User: How can a helical binder grip a sheet surface where greasy side chains lie among charged and polar ones? The target is the bacterial bifunctional protein PaaZ.

Target sequence: MTEITSTCGFLEQHFDEIEEGARFRSRGRTVTEADILQWCALTGDWYVLHTDAHHAAQTRFGQRIAPGLMLLAYAAGLGIPPAAPAIVANYGSDVLRFTAPAFIGDTIHLEAAVLEKTVKRAGTDGVLRLQWNVHNQNGLLLMASELRILMAFQGASQ

Starting minibinder: MTPEEAAALKKEYRRQYQALQDRMVARVLREAPEFLRRMASGDEAQRAEGRAMMGAHLEKQAVDRARLDEIQRLIRGV

Predicted structure:
């Protein structure tokens, strides 16, 4: 059974403890109309495909769709632990593609994996390159991306 | 195997991983518009065709995902 409430456990470890190839599958999060409207209000992005149901019905999507960047933001909430002392910095997101829409009522989840570990300063820190993908309730890929996170070694001051 | 040879082999496996992931992304972009459109149809026959198309798509994705898993195991073995 997939973990229901946890965030990504390998990100709670130190760089030297994390295994290349480690995987995580998050809990689900259902996209609601409220989620979309709050995102639009927060960001100022009122694009008609997210907000106007009548307009959206006339498009190839047939209904409103969630903003793509909202999926990236929600993936951070699904995966990044609230307390992870070894995380030094988020170095960014690479290869970001929004591959299929998220509709109101869809339940999304994050699938993450450690693709590569690169030591930056021996005994101090290194960079994880992570697969960071969002899927819907059917397993359809909605967002493909890679995260790079600078992580501390055990015993390092940072 | 020398450290240089090990590094080159890992680099090649990572290249293969990226190419496979690119293929999986391209497949979603190519196939999802049509099956999602059919699944949104008011016509039940169209919805059923859309679900079947999505099922076939997901089966192909699962094959590629299993290959990604195997590539990661090979990288760990280097």
């Amino acid at each position: 059974m997939t973990e229901i409430t946890s965030t990504c456990g390998f990100l709670e470890q130190h760089f030297d403890e994390i295994e290349e190839g480690a995987r995580f599958r998050s809990r689900g999060r259902t996209v609601t109309e409220a989620d979309i409207l709050q995102w639009c209000a927060l960001t100022g992005d009122w694009y008609v495909l997210h907000t106007d149901a009548h307009h959206a019905a006339q498009t190839r999507f047939g209904q409103r769709i969630a903003p793509g960047l909202m999926l990236l933001a929600y993936a951070a909430g699904l995966g990044i632990p609230p307390a992870a002392p070894a995380i030094v910095a988020n170095y960014g997101s690479d290869v970001l593609r929004f591959t299929a829409p998220a509709f109101i009522g869809d339940t999304i989840h994050l699938e993450a994996a450690v693709l590569e570990k690169t030591v930056k300063r021996a005994g101090t820190d290194g960079v994880l390159r992570l697969q960071w993908n969002v899927h819907n309730q059917n397993g359809l890929l909605l967002m493909a991306s890679e995260l790079r996170i600078l992580m501390a070694f055990q015993g390092a001051s940072q | 195997m020398t450290p240089e040879e090990a590094a080159a082999l890992k680099k090649e496996y990572r290249r293969q991983y990226q190419a496979l992931q690119d293929r999986m992304v391209a497949r979603v972009l190519r196939e999802a518009p049509e099956f999602l459109r059919r699944m949104a149809s008011g016509d039940e026959a169209q919805r059923a065709e859309g679900r079947a198309m999505m099922g076939a798509h997901l089966e192909k994705q699962a094959v590629d995902r299993a290959r990604l898993d195997e590539i990661q195991r090979l990288i760990r073995g280097v």

Advisor: It has to cover nonpolar surface while finding partners for the polar groups it shields from water. Every structure and binding effect here is computed by prediction, not measured. Each mutant builds on the reference, the best design so far.

User: Describe how the L58I mutant binds compared with the starting reference.

Advisor: It is predicted to bind more weakly. On the binder's second helix, leucine lies against target N138 and G139, while isoleucine shifts to G139 and L140. Branching nearer the backbone may fit this loop less well, so leucine stays.

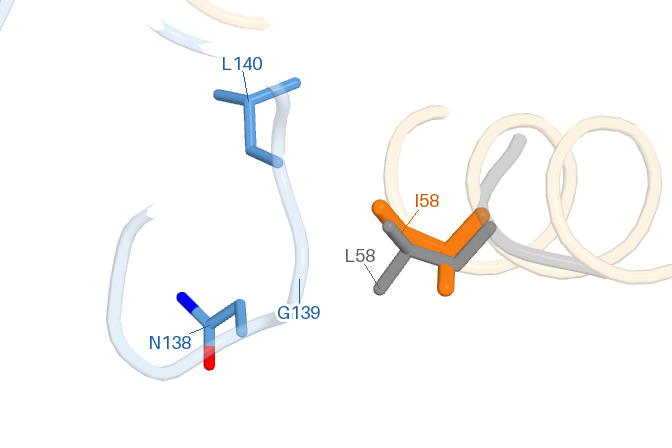
L58I beside target N138, G139 and L140, with the old side chain gray, the new orange and target residues blue. In every panel, a dashed line is a polar contact in that particular model; the discussion ignores those that don't recur across predictions.

User: Is L29M+I75V an upgrade?

Advisor: No, it's a predicted sideways move. In the first helix, methionine meets target T99 as leucine does. In the second, valine rests against target E20, which isoleucine only grazes. Both preserve nonpolar character, and neither is kept.

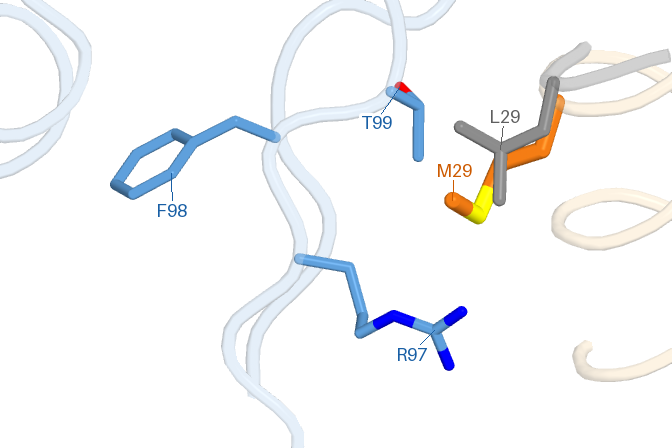
L29M near target R97, F98 and T99.

User: Is binding lost with R76K?

Advisor: No, modelled binding is preserved. Near the binder's C-terminus, arginine leans on target E20, whereas lysine forms a salt bridge with E19. Either positive side chain seems to suit this acidic loop. The reference stands.

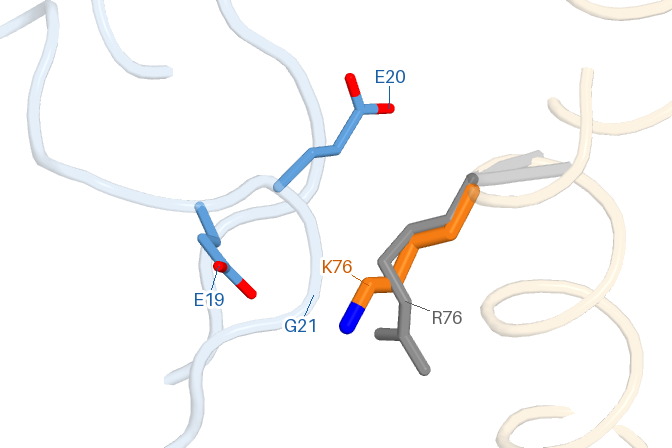
R76K beside target E19, E20 and G21.

User: How does L29E+Q72M compare with the reference?

Advisor: It is predicted to bind more tightly, and becomes the reference. Glutamate keeps the contact with target T99 and adds a salt bridge to R97. Methionine trades glutamine's hydrogen bond to the target's V114 backbone for packing against G21 and L115. Charge pairing, nonpolar burial or both could be responsible.

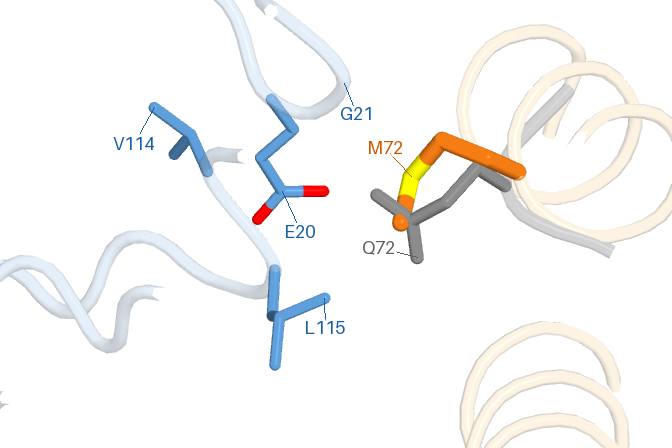
Q72M among target E20, G21, V114 and L115.

User: Is Q61F+M72Q an upgrade?

Advisor: No, it's a predicted downgrade, and is dropped. In the second helix, phenylalanine reaches target H135 and L141, where glutamine has no lasting partner. Binder position 72, however, keeps target G21 but loses L115. That loss may outweigh the new contacts, or phenylalanine may itself fit poorly.

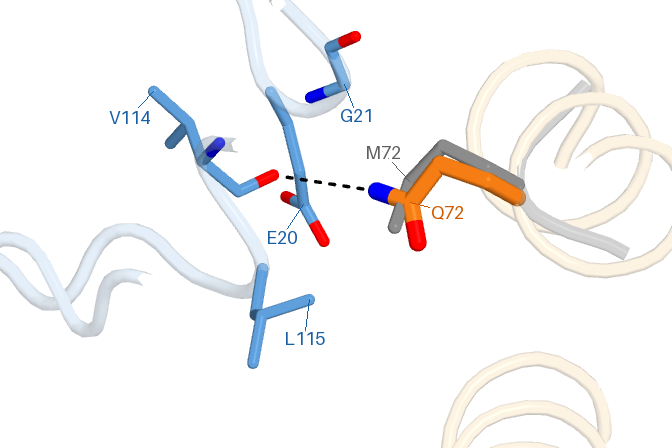
M72Q near target G21, V114 and L115.

User: Is binding lost with V28S+M72Q?

Advisor: Yes, predicted binding declines sharply. Valine in the first helix touches target T99 and L141, but serine reaches only T99. Glutamine merely brushes target G21, R23, V114 and L115. Thinning nonpolar contact on both helices plausibly explains the drop.

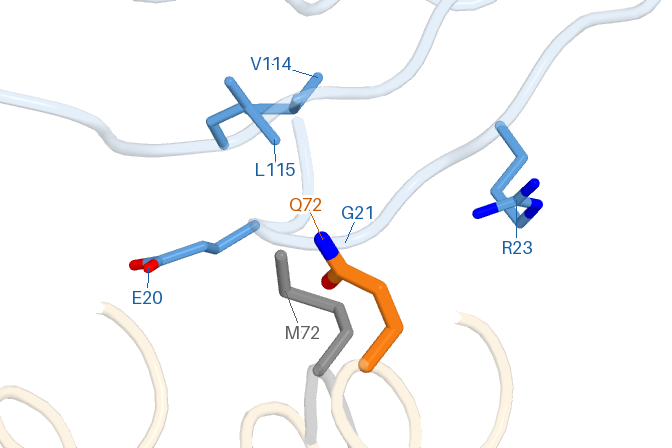
M72Q beside target G21, R23, V114 and L115.

User: Describe how V28T compares.

Advisor: It is expected to bind about as the reference does, and isn't kept. Threonine holds target T99 and loses L141, while binder Q21 gains contact with target Q131. Its valine-like branched shape may be enough here, despite the hydroxyl.

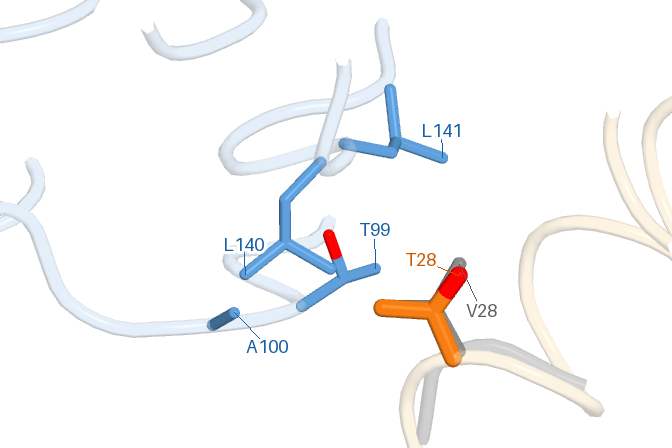
V28T near target T99, L140 and L141.

User: Is L36S an improvement?

Advisor: No, it's a computed downgrade. Leucine, late in the first helix, sits against target P101, while serine finds no stable partner. The proline's nonpolar ring probably needs more cover than a small polar side chain offers.

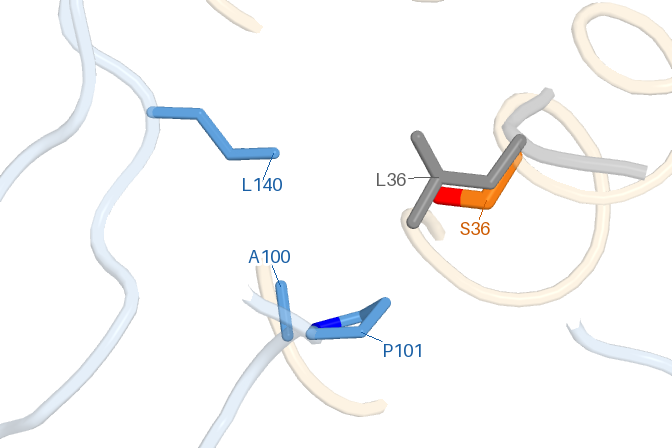
L36S near target A100, P101 and L140.

User: Does Q61H cost any binding?

Advisor: No, predicted binding is gained, and this mutant becomes the reference. Unlike the unengaged glutamine, histidine hydrogen-bonds to target H135 and lies against L141. A polar ring seems suited to this mixed patch. Elsewhere, binder Q18 and Q21 gain hydrogen bonds to target R129 and N133 respectively, and binder L58 reaches target L140, though binder M54 leaves target N138.

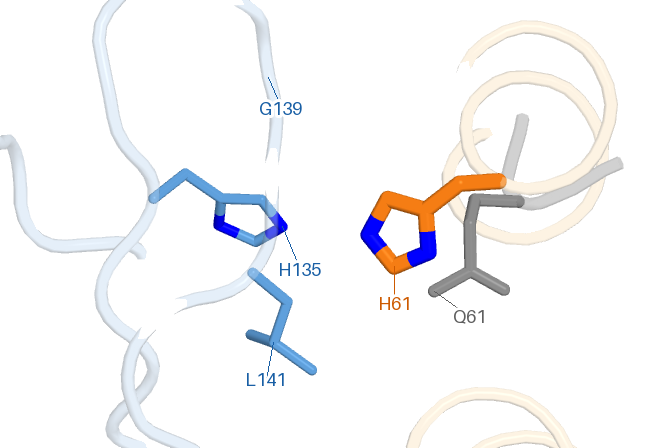
Q61H beside target H135, G139 and L141.

User: Is Y17E+R65F an upgrade?

Advisor: No, it's a large predicted downgrade. Tyrosine in the first helix covers target L115 and hydrogen-bonds to Q131. Glutamate instead pairs with target R129 but approaches the like-charged E146. In the second helix, phenylalanine gives up arginine's salt bridge to target E111 and hydrogen bond to H135 for contact with R23. Either substitution could do the damage.

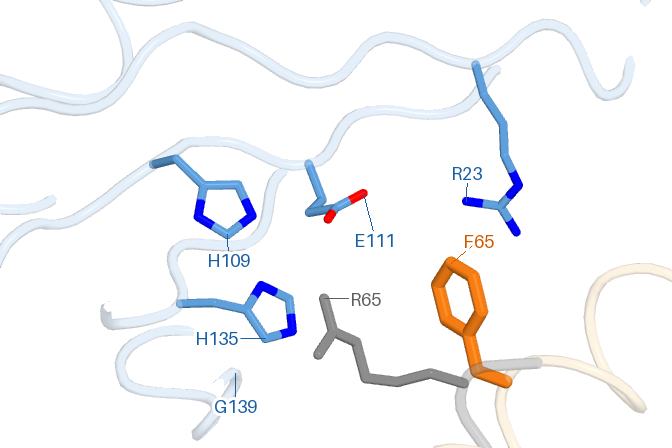
R65F among target R23, E111 and H135.

User: Is binding lost with R37E?

Advisor: No, it's preserved in the prediction. Arginine in the first helix skims target R60, and glutamate settles against it without a salt bridge. This position seems peripheral, and the reference is unchanged.

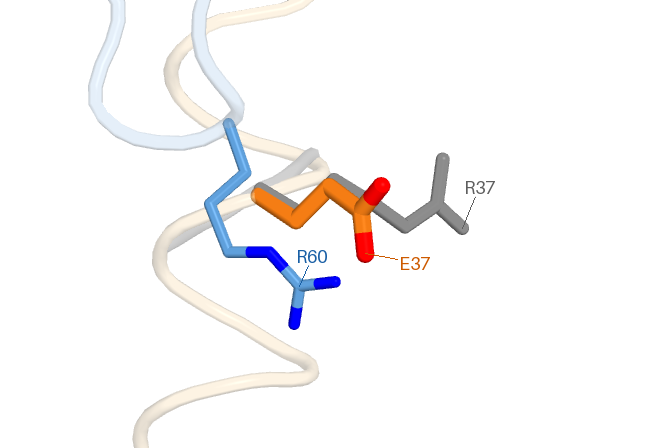
R37E beside target R60.

User: Describe how E29R+R65D binds.

Advisor: It is modelled to bind more weakly than the reference. Arginine at 29 touches target R97 and T99 but forfeits the salt bridge. Aspartate at 65 pairs with target R23, abandoning E111 and H135. The hydrogen bonds from binder Q18 and Q21 also disappear. The new pairing apparently cannot repay these losses.

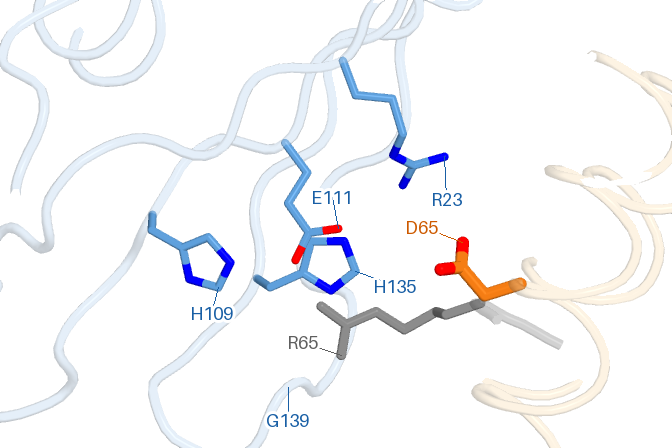
R65D among target R23, E111 and H135.

User: Is R76P an upgrade?

Advisor: No, it's a steep predicted downgrade. Arginine contacts target G21 in this reference, and proline holds on to nothing. Binder M72 and I75 also lose target A113 and E20 respectively. Proline lacks a backbone amide hydrogen, so it may distort the helix end, which lysine would leave intact.

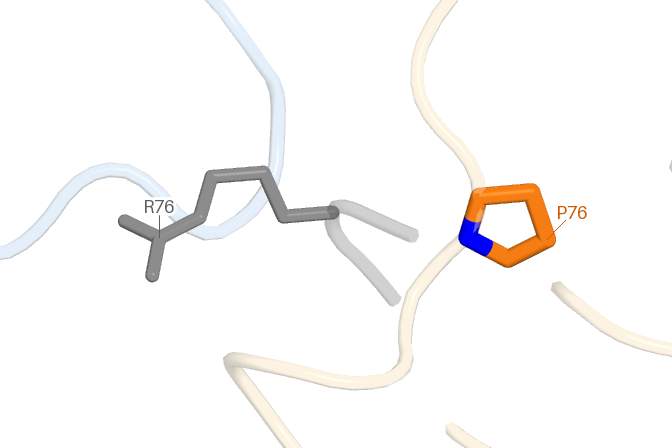
R76P, with the old binder laid onto the new pose and no target residue near enough to draw.

User: Is binding lost with K10H+L36E?

Advisor: Yes, computed binding declines. Early in the first helix, histidine replaces lysine's salt bridge to target E20 with a hydrogen bond. Glutamate still touches target P101 and adds a salt bridge to R60. The cost may come from the lost lysine charge or from placing a carboxylate against proline.

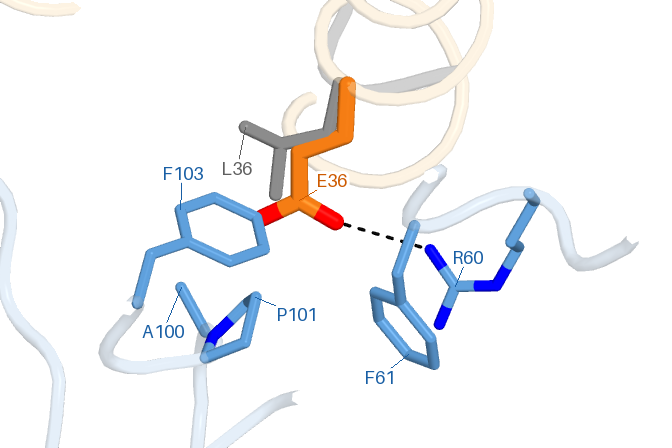
L36E near target R60, F61, P101 and F103.

User: How does Y17F+R65S compare?

Advisor: It is predicted to bind far more weakly. Phenylalanine retains target L115 but, lacking the hydroxyl, loses Q131. Serine appears too short for target E111 and H135, and binder H61 loses its hydrogen bond too. Polar links fail on both helices, so neither substitution can be singled out.

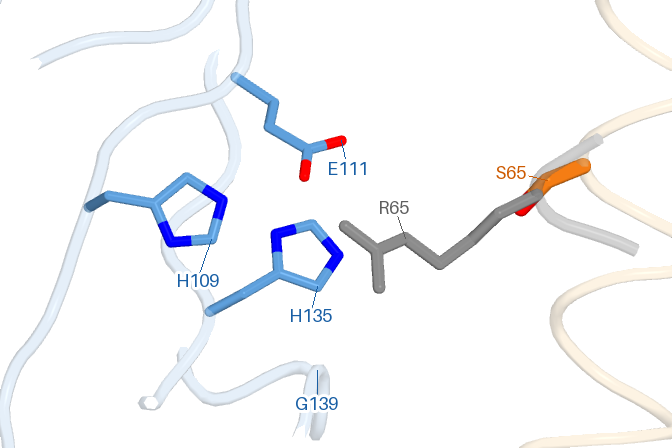
R65S near target H109, E111 and H135.

User: Is M24V+R65K an upgrade?

Advisor: No, it's a sideways move in the model, and isn't adopted. In the first helix, valine just reaches target L141, where methionine has no consistent contact. Lysine loses arginine's hydrogen bond to target H135 but still lies against it and pairs with E111, which may suffice.

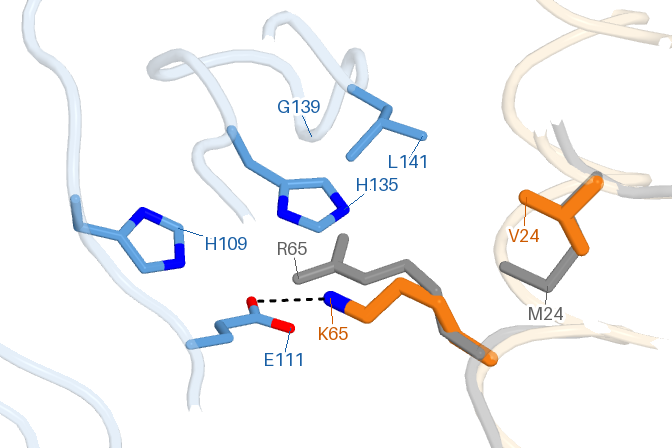
M24V+R65K near target E111, H135 and L141.

User: Is binding lost with V28T+R65K?

Advisor: No, predicted binding is gained, and both substitutions are kept. Threonine retains target T99 without L141. Lysine keeps target E111 and H135, minus the hydrogen bond, and remains near the like-charged R25. Neither substitution brings a gain in its earlier mutant, and the contacts don't explain this one.

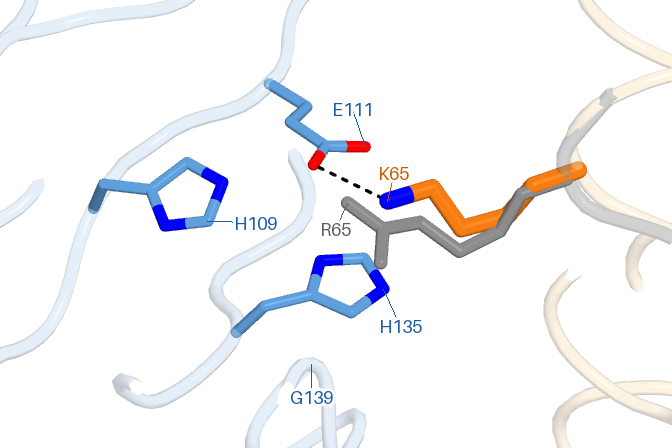
R65K beside target H109, E111 and H135.

User: Which design comes out best overall?

Advisor: The one carrying V28T+L29E+Q61H+R65K+Q72M. It is predicted to bind far better than the start, with a confidently modelled interface.

Final sequence: MTPEEAAALKKEYRRQYQALQDRMVARTEREAPEFLRRMASGDEAQRAEGRAMMGAHLEKHAVDKARLDEIMRLIRGV

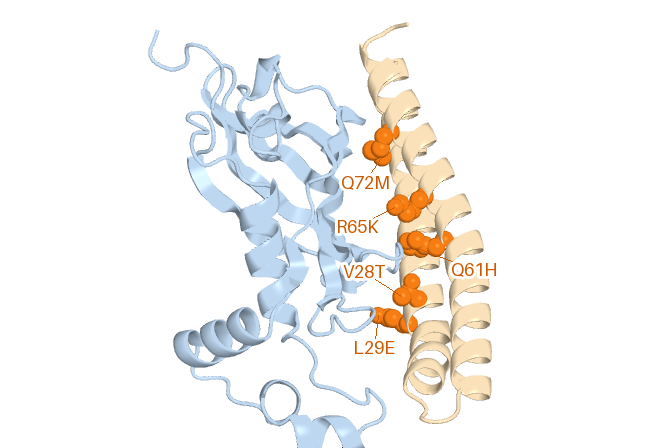
The final complex, with the target pale blue, the binder pale orange and substituted side chains as orange spheres.

User: What does this target want from a binder?

Advisor: The predictions favor matched charges interspersed with nonpolar contacts. Positive binder residues K10, R14 and R76 face target E19, E20 and E116, while binder E29 and D69 pair with target R97 and R23 respectively. Binder position 65 suits a long positive side chain reaching target E111, and 61 suits histidine beside target H135, the only gain traced to a single substitution.

For packing, they favor binder Y17 and M72 over target L115, leucine at 36 against target P101, leucine at 58 on the target loop around G139, and threonine or valine at 28 against target T99.

They disfavor proline at binder position 76, serine at 36 and isoleucine at 58. Less certainly, since the evidence comes from paired substitutions, they argue against removing the positive charge at 65, replacing tyrosine at 17 or returning 72 to glutamine. A new salt bridge is no guarantee of better predicted binding when it displaces existing contacts.